# Refining a nanobody against an AraC/XylS-type protein

The target was an HTH araC/xylS-type domain-containing protein from *Motiliproteus* sp. MSK22-1.

Target sequence: MYFYDQSGFMKALLCQPNISSPKRNLSRLLNKPDILRMSVSDLAQISGRSLSSFNREFKSTYKMPPKQWLQEKRLSYSKELLQYNELSVTEIAMKVGYENVSHFIKAFKNRYGSTPKQLKVCK

Starting nanobody, numbered sequentially along the chain: QVQLVESGGGLVQAGGSLRLSCAASGRTFSINVMGWFRQAPGKEREFVAAIHWLGGSTYYADSVKGRFTISRDNAKNTVYLQMNSLKPEDTAVYYCAASEDLQIQTRPEDYDYWGQGTQVTVSS

Backbone model:
């Protein structure tokens, strides 16, 4: 019977002194838009973690793979930029980490149902 | 700066339903968790439910599991709290909250931004 072990594991997780370590605080690392142009491998490196350790901790914390999180964050932030900035669609694509504007437009339309240009005109 | 605005509160009979909304605006890039808390008169603010901002996992207080559902509209920067099978004990001011932490937390001290609250009153 492993009920105690699972309860102890959950209590230990909830009683951690900080969800992010002081020198490798993931929440503080990931709260700047500059990270959107980096790979998951780059993020692991600057966080002071191996790629596998970074992936494991991120999945445990956010319940989503970090690559998927980056993709969603890029699109979410691009939508914010379209609403509050005068940047062109091309400028926004590059700012949020797309090297190919056509890929950005396709991903955006798949996610939101309209192209970035269509959303910008309705603003 | 992040602004949170709740709506959807009101008076409802026991057994009824309400849907609360919380719209987030401003610089929302750093937000990772949205949640709901409530405060009944003379009591401390208590956790109700939370969701990861980008459609991740949800977490509920035991007292509301099976009756309340938290959800997010990806296109509108809005989170919802669908409250079904309401009881008089659910009467409280409901607050929307947002956290920059990646992990869902249940203490009010761990949330960085707060709405002004919306009253929910459940009559017997």
């Amino acid at each position: 019977m492993y009920f105690y072990d699972q309860s102890g594991f959950m209590k230990a997780l909830l009683c951690q002194p900080n969800i992010s370590s002081p020198k490798r605080n993931l929440s503080r690392l990931l709260n700047k838009p500059d990270i959107l142009r980096m790979s998951v491998s780059d993020l692991a490196q600057i966080s002071g973690r191996s790629l596998s350790s970074f992936n494991r901790e991120f999945k445990s914390t956010y319940k989503m793979p970090p690559k998927q999180w980056l993709q969603e964050k890029r699109l979410s932030y691009s939508k914010e930029l379209l609403q509050y900035n005068e940047l062109s669609v091309t400028e926004i694509a590059m700012k949020v980490g797309y090297e190919n504007v056509s890929h950005f437009i396709k991903a955006f339309k798949n996610r939101y149902g309209s192209t970035p240009k269509q959303l910008k005109v309705c603003k | 700066q992040v602004q949170l605005v709740e709506s959807g509160g009101g008076l409802v009979q026991a057994g009824g339903s309400l849907r609360l909304s919380c719209a987030a605006s401003g610089r929302t890039f750093s937000i990772n968790v949205m949640g709901w808390f409530r405060q009944a008169p003379g009591k401390e603010r208590e956790f109700v439910a939370a969701i990861h901002w980008l459609g991740g996992s949800t977490y509920y207080a035991d007292s509301v599991k099976g009756r309340f559902t938290i959800s997010r509209d990806n296109a509108k920067n809005t989170v919802y709290l669908q409250m079904n099978s309401l009881k008089p004990e659910d009467t409280a001011v409901y607050y929307c909250a947002a956290s920059e932490d990646l992990q869902i937390q249940t203490r009010p001290e761990d949330y960085d931004y707060w709405g002004q609250g919306t009253q929910v009153t459940v009559s017997s």

All structures and outcomes described here were predicted by computer, and none was measured in an experiment.

## 1. Leucine 54 to serine

Swapping leucine 54 to serine, in CDR2, gave a design that scored far below the starting template. Leu54 had rested against the target's Trp69, Glu72 and Lys73 and formed a backbone hydrogen bond with its Tyr62. With serine, no reliable binding pose emerged, probably because a small polar side chain could not replace that nonpolar packing.

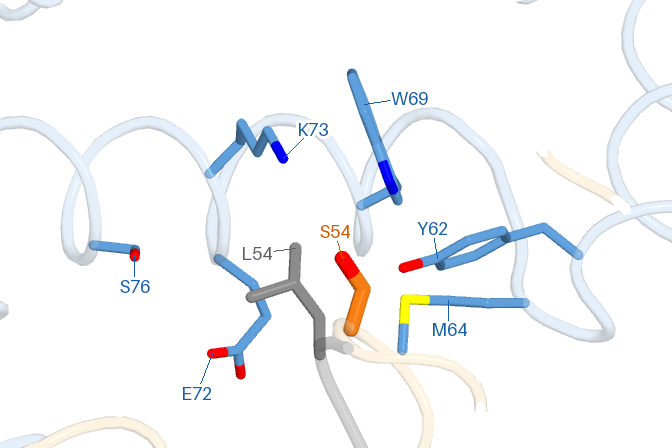
Leucine 54 (gray) to serine (orange), overlaid on the template's pose, with target residues including Tyr62, Trp69, Glu72 and Lys73 in blue. These views use one predicted model apiece and draw its polar contacts as dashes; the description keeps to bonds found in a majority of the models.

## 2. Serine 30 to threonine

With serine 30 changed to threonine in CDR1, predicted affinity rose. Both residues lay against the target's Asn31, so the contacts alone did not explain the gain. Threonine's extra methyl group may have improved the fit or steadied the loop. This design became the template.

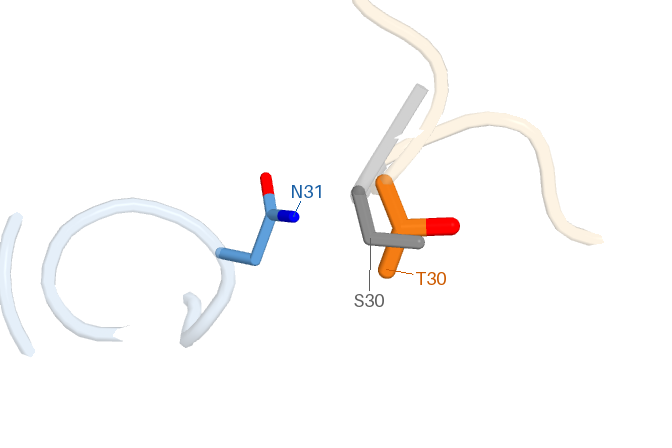
Serine 30 to threonine, beside the target's Asn31.

## 3. Leucine 102 to isoleucine

The CDR3 swap of leucine 102 to isoleucine made predicted affinity fall sharply, and it was dropped. Leu102 had nestled among the target's Leu26, Ser27, Phe58 and Tyr62, with a backbone hydrogen bond to Ser27. Isoleucine reached the target's Thr61 but lost Leu26, Phe58 and that bond.

The nanobody also shifted: its Leu54 gained contact with the target's Met64 and Trp69, while its Asn32 and His52 left Tyr62. Isoleucine branches closer to the backbone than leucine, which suggested that shape mattered here as well as hydrophobicity.

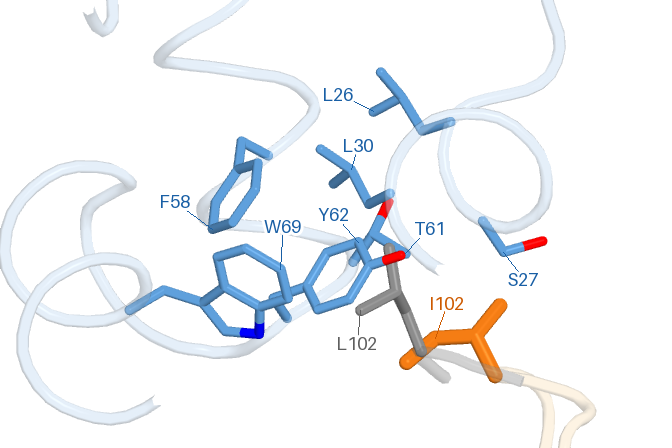
Leucine 102 to isoleucine, among the target's Leu26, Ser27, Phe58, Thr61 and Tyr62.

## 4. Arginine 27 to histidine

Changing arginine 27 to histidine in CDR1 left predicted affinity about level. Either side chain only grazed the target's Glu80, so arginine's positive charge apparently gained little from the nearby acid. The template kept Arg27.

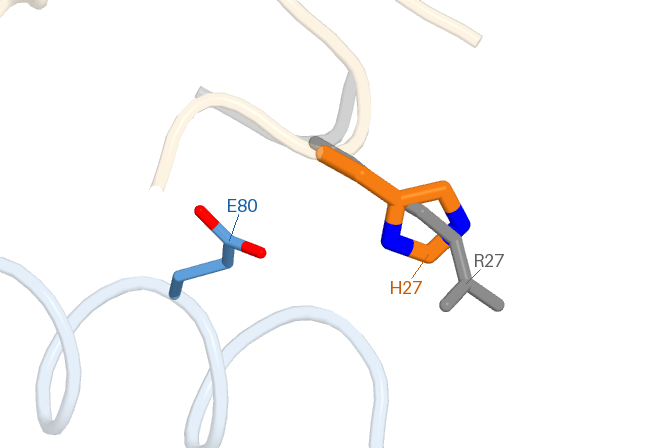
Arginine 27 to histidine, near the target's Glu80.

## 5. Glycine 55 to tyrosine

The design that swapped glycine 55 to tyrosine, in CDR2, scored far below the template. Gly55 had just brushed the target's Met64, and the tyrosine version could not be placed with confidence. A bulky ring may have crowded the interface, or the loop may have needed glycine's backbone freedom. Gly55 stayed.

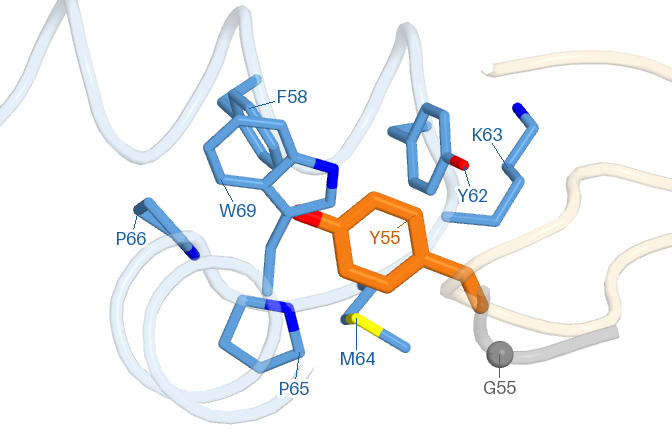
Glycine 55 to tyrosine, overlaid on the template's pose near the target's Tyr62, Lys63, Met64 and Trp69.

## 6. Asparagine 32 to aspartate

Swapping asparagine 32 to aspartate in CDR1 brought a steep fall in predicted affinity. Asn32 had hydrogen-bonded to the target's Asn31 and met its Tyr62 through both packing and a backbone hydrogen bond. Aspartate gave no dependable pose and was discarded. Although similar in size, it carries a negative charge and lacks the amide's hydrogen-bond donor, and either difference could have been responsible.

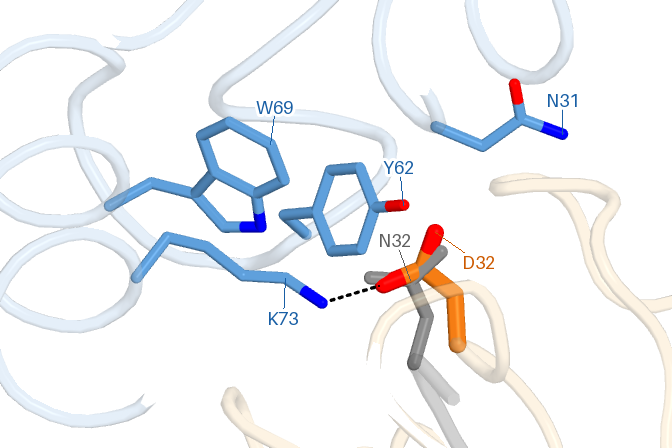
Asparagine 32 to aspartate, with the target's Asn31, Tyr62, Trp69 and Lys73.

## 7. Leucine 54 to methionine

With leucine 54 changed to methionine, the design scored far below the template. Methionine kept this CDR2 position against the target's Glu72 and Lys73 and added Trp69, but lost the backbone hydrogen bond to Tyr62. The nanobody's Asn32 and His52 also lost their hold on that tyrosine. The longer, more flexible side chain seemed to preserve local packing at its neighbors' expense, and Leu54 was retained.

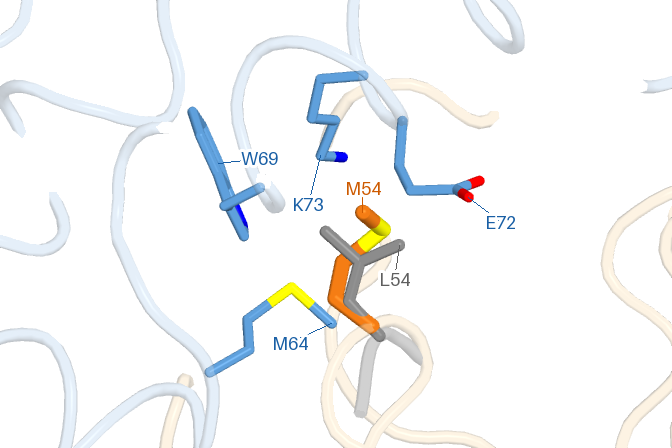
Leucine 54 to methionine, with the template overlaid on the new pose beside the target's Met64, Trp69, Glu72 and Lys73.

## 8. Phenylalanine 29 to leucine

After the CDR1 swap of phenylalanine 29 to leucine, predicted affinity fell a long way. Phe29 had fitted against the target's Asn31, Lys32, Pro33, Leu36, Lys73 and Tyr77, with backbone hydrogen bonds to Lys73 and Glu80. The leucine design found no convincing position on the target and was set aside. Leucine probably could not cover the surface spanned by the broad, flat ring.

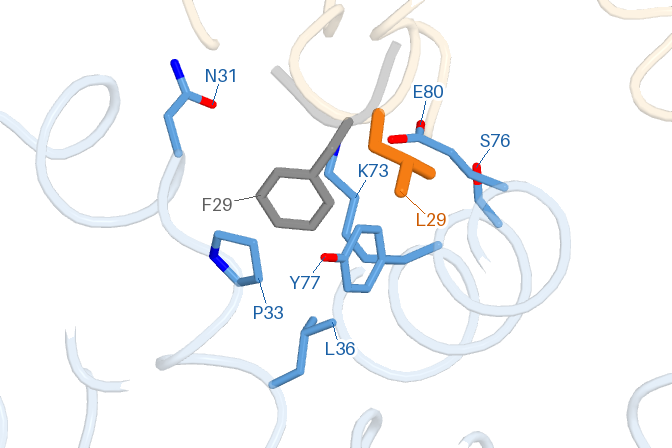
Phenylalanine 29 to leucine, overlaid on the template's pose among the target's Asn31, Pro33, Leu36, Lys73 and Tyr77.

## 9. Glycine 26 to serine

Changing glycine 26 to serine in CDR1 produced a design that scored far below the template. Its placement was uncertain, and Gly26's light contact with the target's Glu80 and Tyr84 did not explain so large a loss. Glycine may have permitted a backbone bend that positioned the rest of the loop. The template was unchanged.

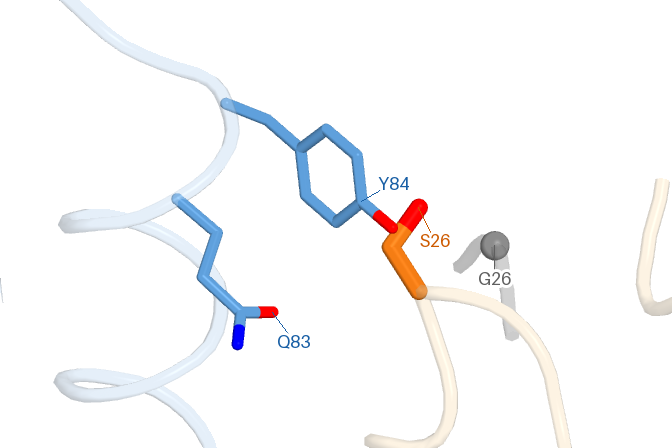
Glycine 26 to serine, overlaid on the template's pose near the target's Gln83 and Tyr84.

## 10. Glycine 26 to aspartate

When glycine 26 was swapped to aspartate, predicted affinity fell steeply, so glycine stayed. Where the template had skimmed the target's Glu80 and Tyr84, this design yielded no trustworthy pose. Repulsion from Glu80 could not account for the similar result with neutral serine, making a need for glycine's flexibility or small size the likelier explanation.

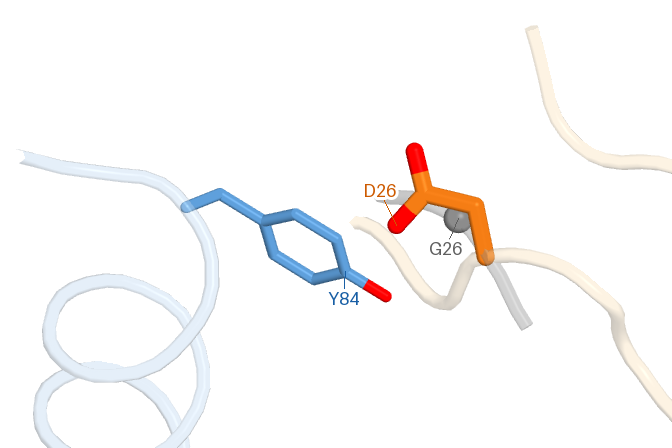
Glycine 26 to aspartate, beside the target's Tyr84.

## 11. Leucine 102 to tyrosine

A design swapping leucine 102 to tyrosine in CDR3 scored far below the template and was not kept. Leucine's fit against the target's Leu26, Ser27, Phe58 and Tyr62 gave way to an unresolved binding mode. Together with the isoleucine result, this pointed to a site suited to leucine's outline, with little room for different branching or a large ring.

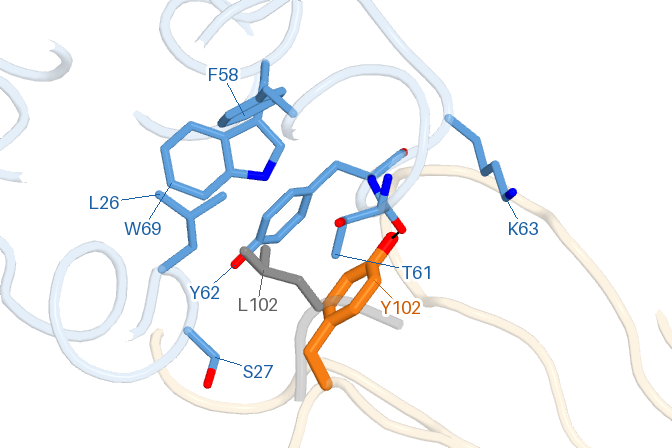
Leucine 102 to tyrosine, among the target's Leu26, Ser27, Phe58 and Tyr62.

## 12. Asparagine 32 to phenylalanine

Swapping asparagine 32 to phenylalanine in CDR1 caused a large fall in predicted affinity. No clear pose replaced the one in which Asn32 had linked the target's Asn31 and Tyr62. Phenylalanine is bulky and, like aspartate, has no side-chain hydrogen-bond donor, so both results suggested a need for the compact, neutral amide. Asn32 remained.

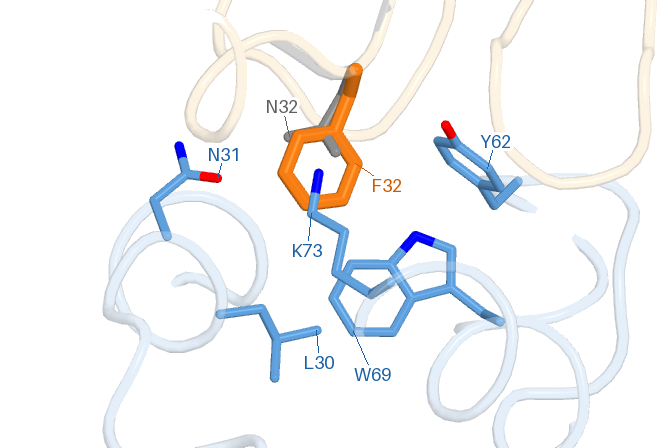
Asparagine 32 to phenylalanine, overlaid on the template's pose near the target's Leu30, Asn31, Tyr62 and Trp69.

## 13. Leucine 54 to lysine

With leucine 54 swapped to lysine in CDR2, the design scored far below the template and was dropped. Leucine had engaged the target's Tyr62, Glu72 and Lys73, whereas the lysine version could not be reliably positioned. Burying a charge may have been costly, but the serine and methionine results suggested a broader need for leucine's size and shape.

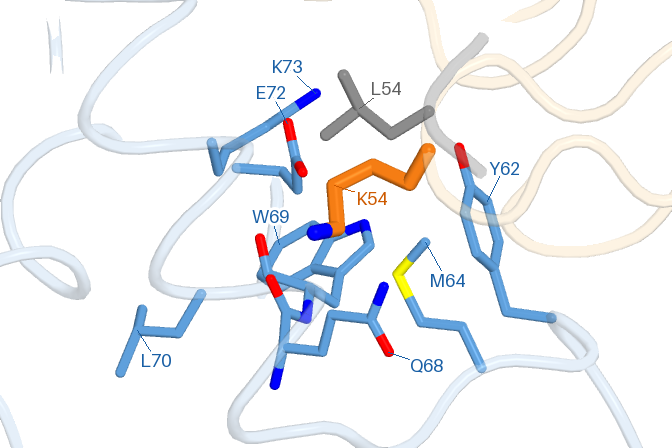
Leucine 54 to lysine, overlaid on the template's pose beside the target's Tyr62, Trp69, Glu72 and Lys73.

## 14. Threonine 28 to glutamine

Changing threonine 28 to glutamine in CDR1 made predicted affinity rise. Thr28 had formed both backbone and side-chain hydrogen bonds with the target's Glu80, and glutamine kept only the backbone one. The contacts did not explain the gain, though they implied that the side-chain bond was dispensable. This design, still carrying Thr30, became the template.

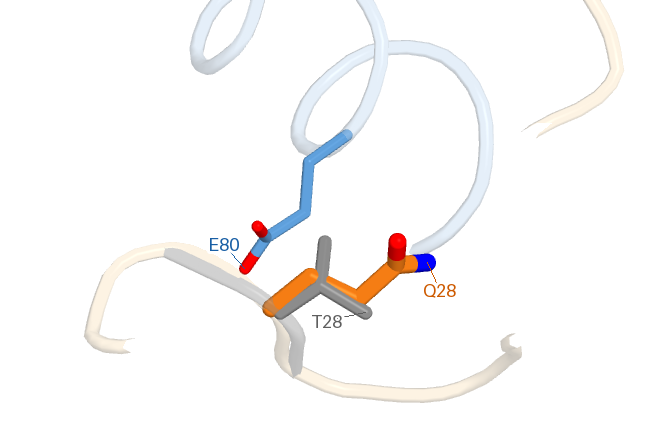
Threonine 28 to glutamine, beside the target's Glu80.

## 15. Glutamate 100 to glutamine

The CDR3 swap of glutamate 100 to glutamine scored about even with the template. Glu100 had made only glancing contact with the target's Ser27 and Asn31, while glutamine formed a backbone hydrogen bond with Asn31. Removing the charge and adding that bond brought no evident net benefit, and Glu100 was kept.

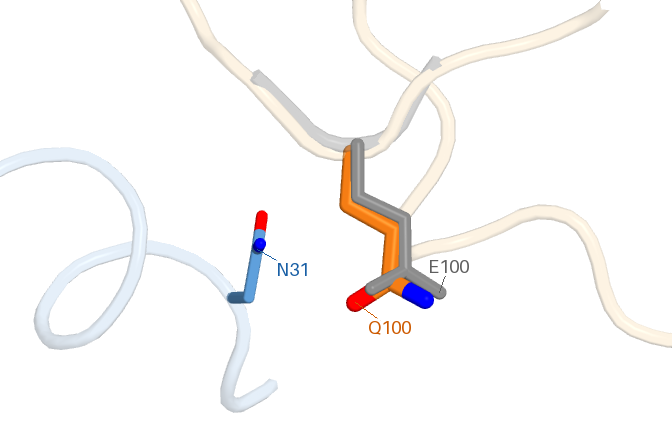
Glutamate 100 to glutamine, near the target's Asn31.

## The resulting nanobody

Design 14 was the best overall, combining serine 30 to threonine with threonine 28 to glutamine. It scored above the starting nanobody, and its interface was predicted with moderate confidence.

Final sequence: QVQLVESGGGLVQAGGSLRLSCAASGRQFTINVMGWFRQAPGKEREFVAAIHWLGGSTYYADSVKGRFTISRDNAKNTVYLQMNSLKPEDTAVYYCAASEDLQIQTRPEDYDYWGQGTQVTVSS

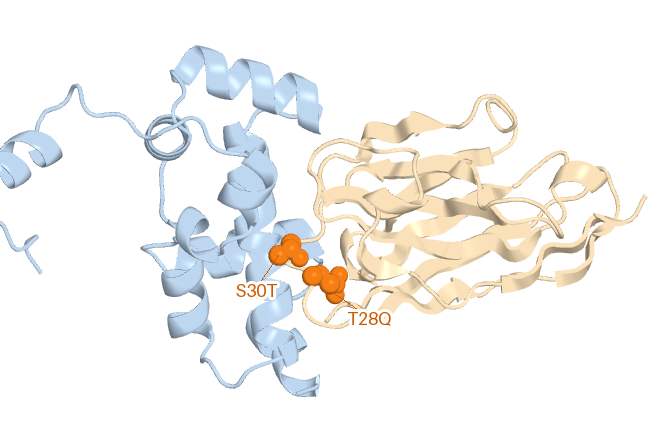
The whole final complex, with the target in pale blue, the nanobody in pale orange and its swapped side chains, Gln28 and Thr30, as orange spheres.

## What this target wants from a binder

The predictions favored a hydrophobic anchor in each nanobody loop: an aromatic Phe29 against the target's Pro33, Leu36 and Tyr77, Leu54 against its Trp69, Glu72 and Lys73, and Leu102 against its Leu26, Phe58 and Tyr62. They also favored a neutral amide at nanobody position 32, which joined His52 and both leucines around the target's Tyr62.

The predicted gains came from polar residues flanking Phe29, namely glutamine at 28 and threonine at 30, while the swaps tried at nanobody positions 27 and 100 made little difference. The predictions argued against adding side chains at Gly26 or Gly55, putting an acid or a ring at position 32, loosening the grip on the target's Tyr62, or reshaping an anchor, even with another hydrophobic residue.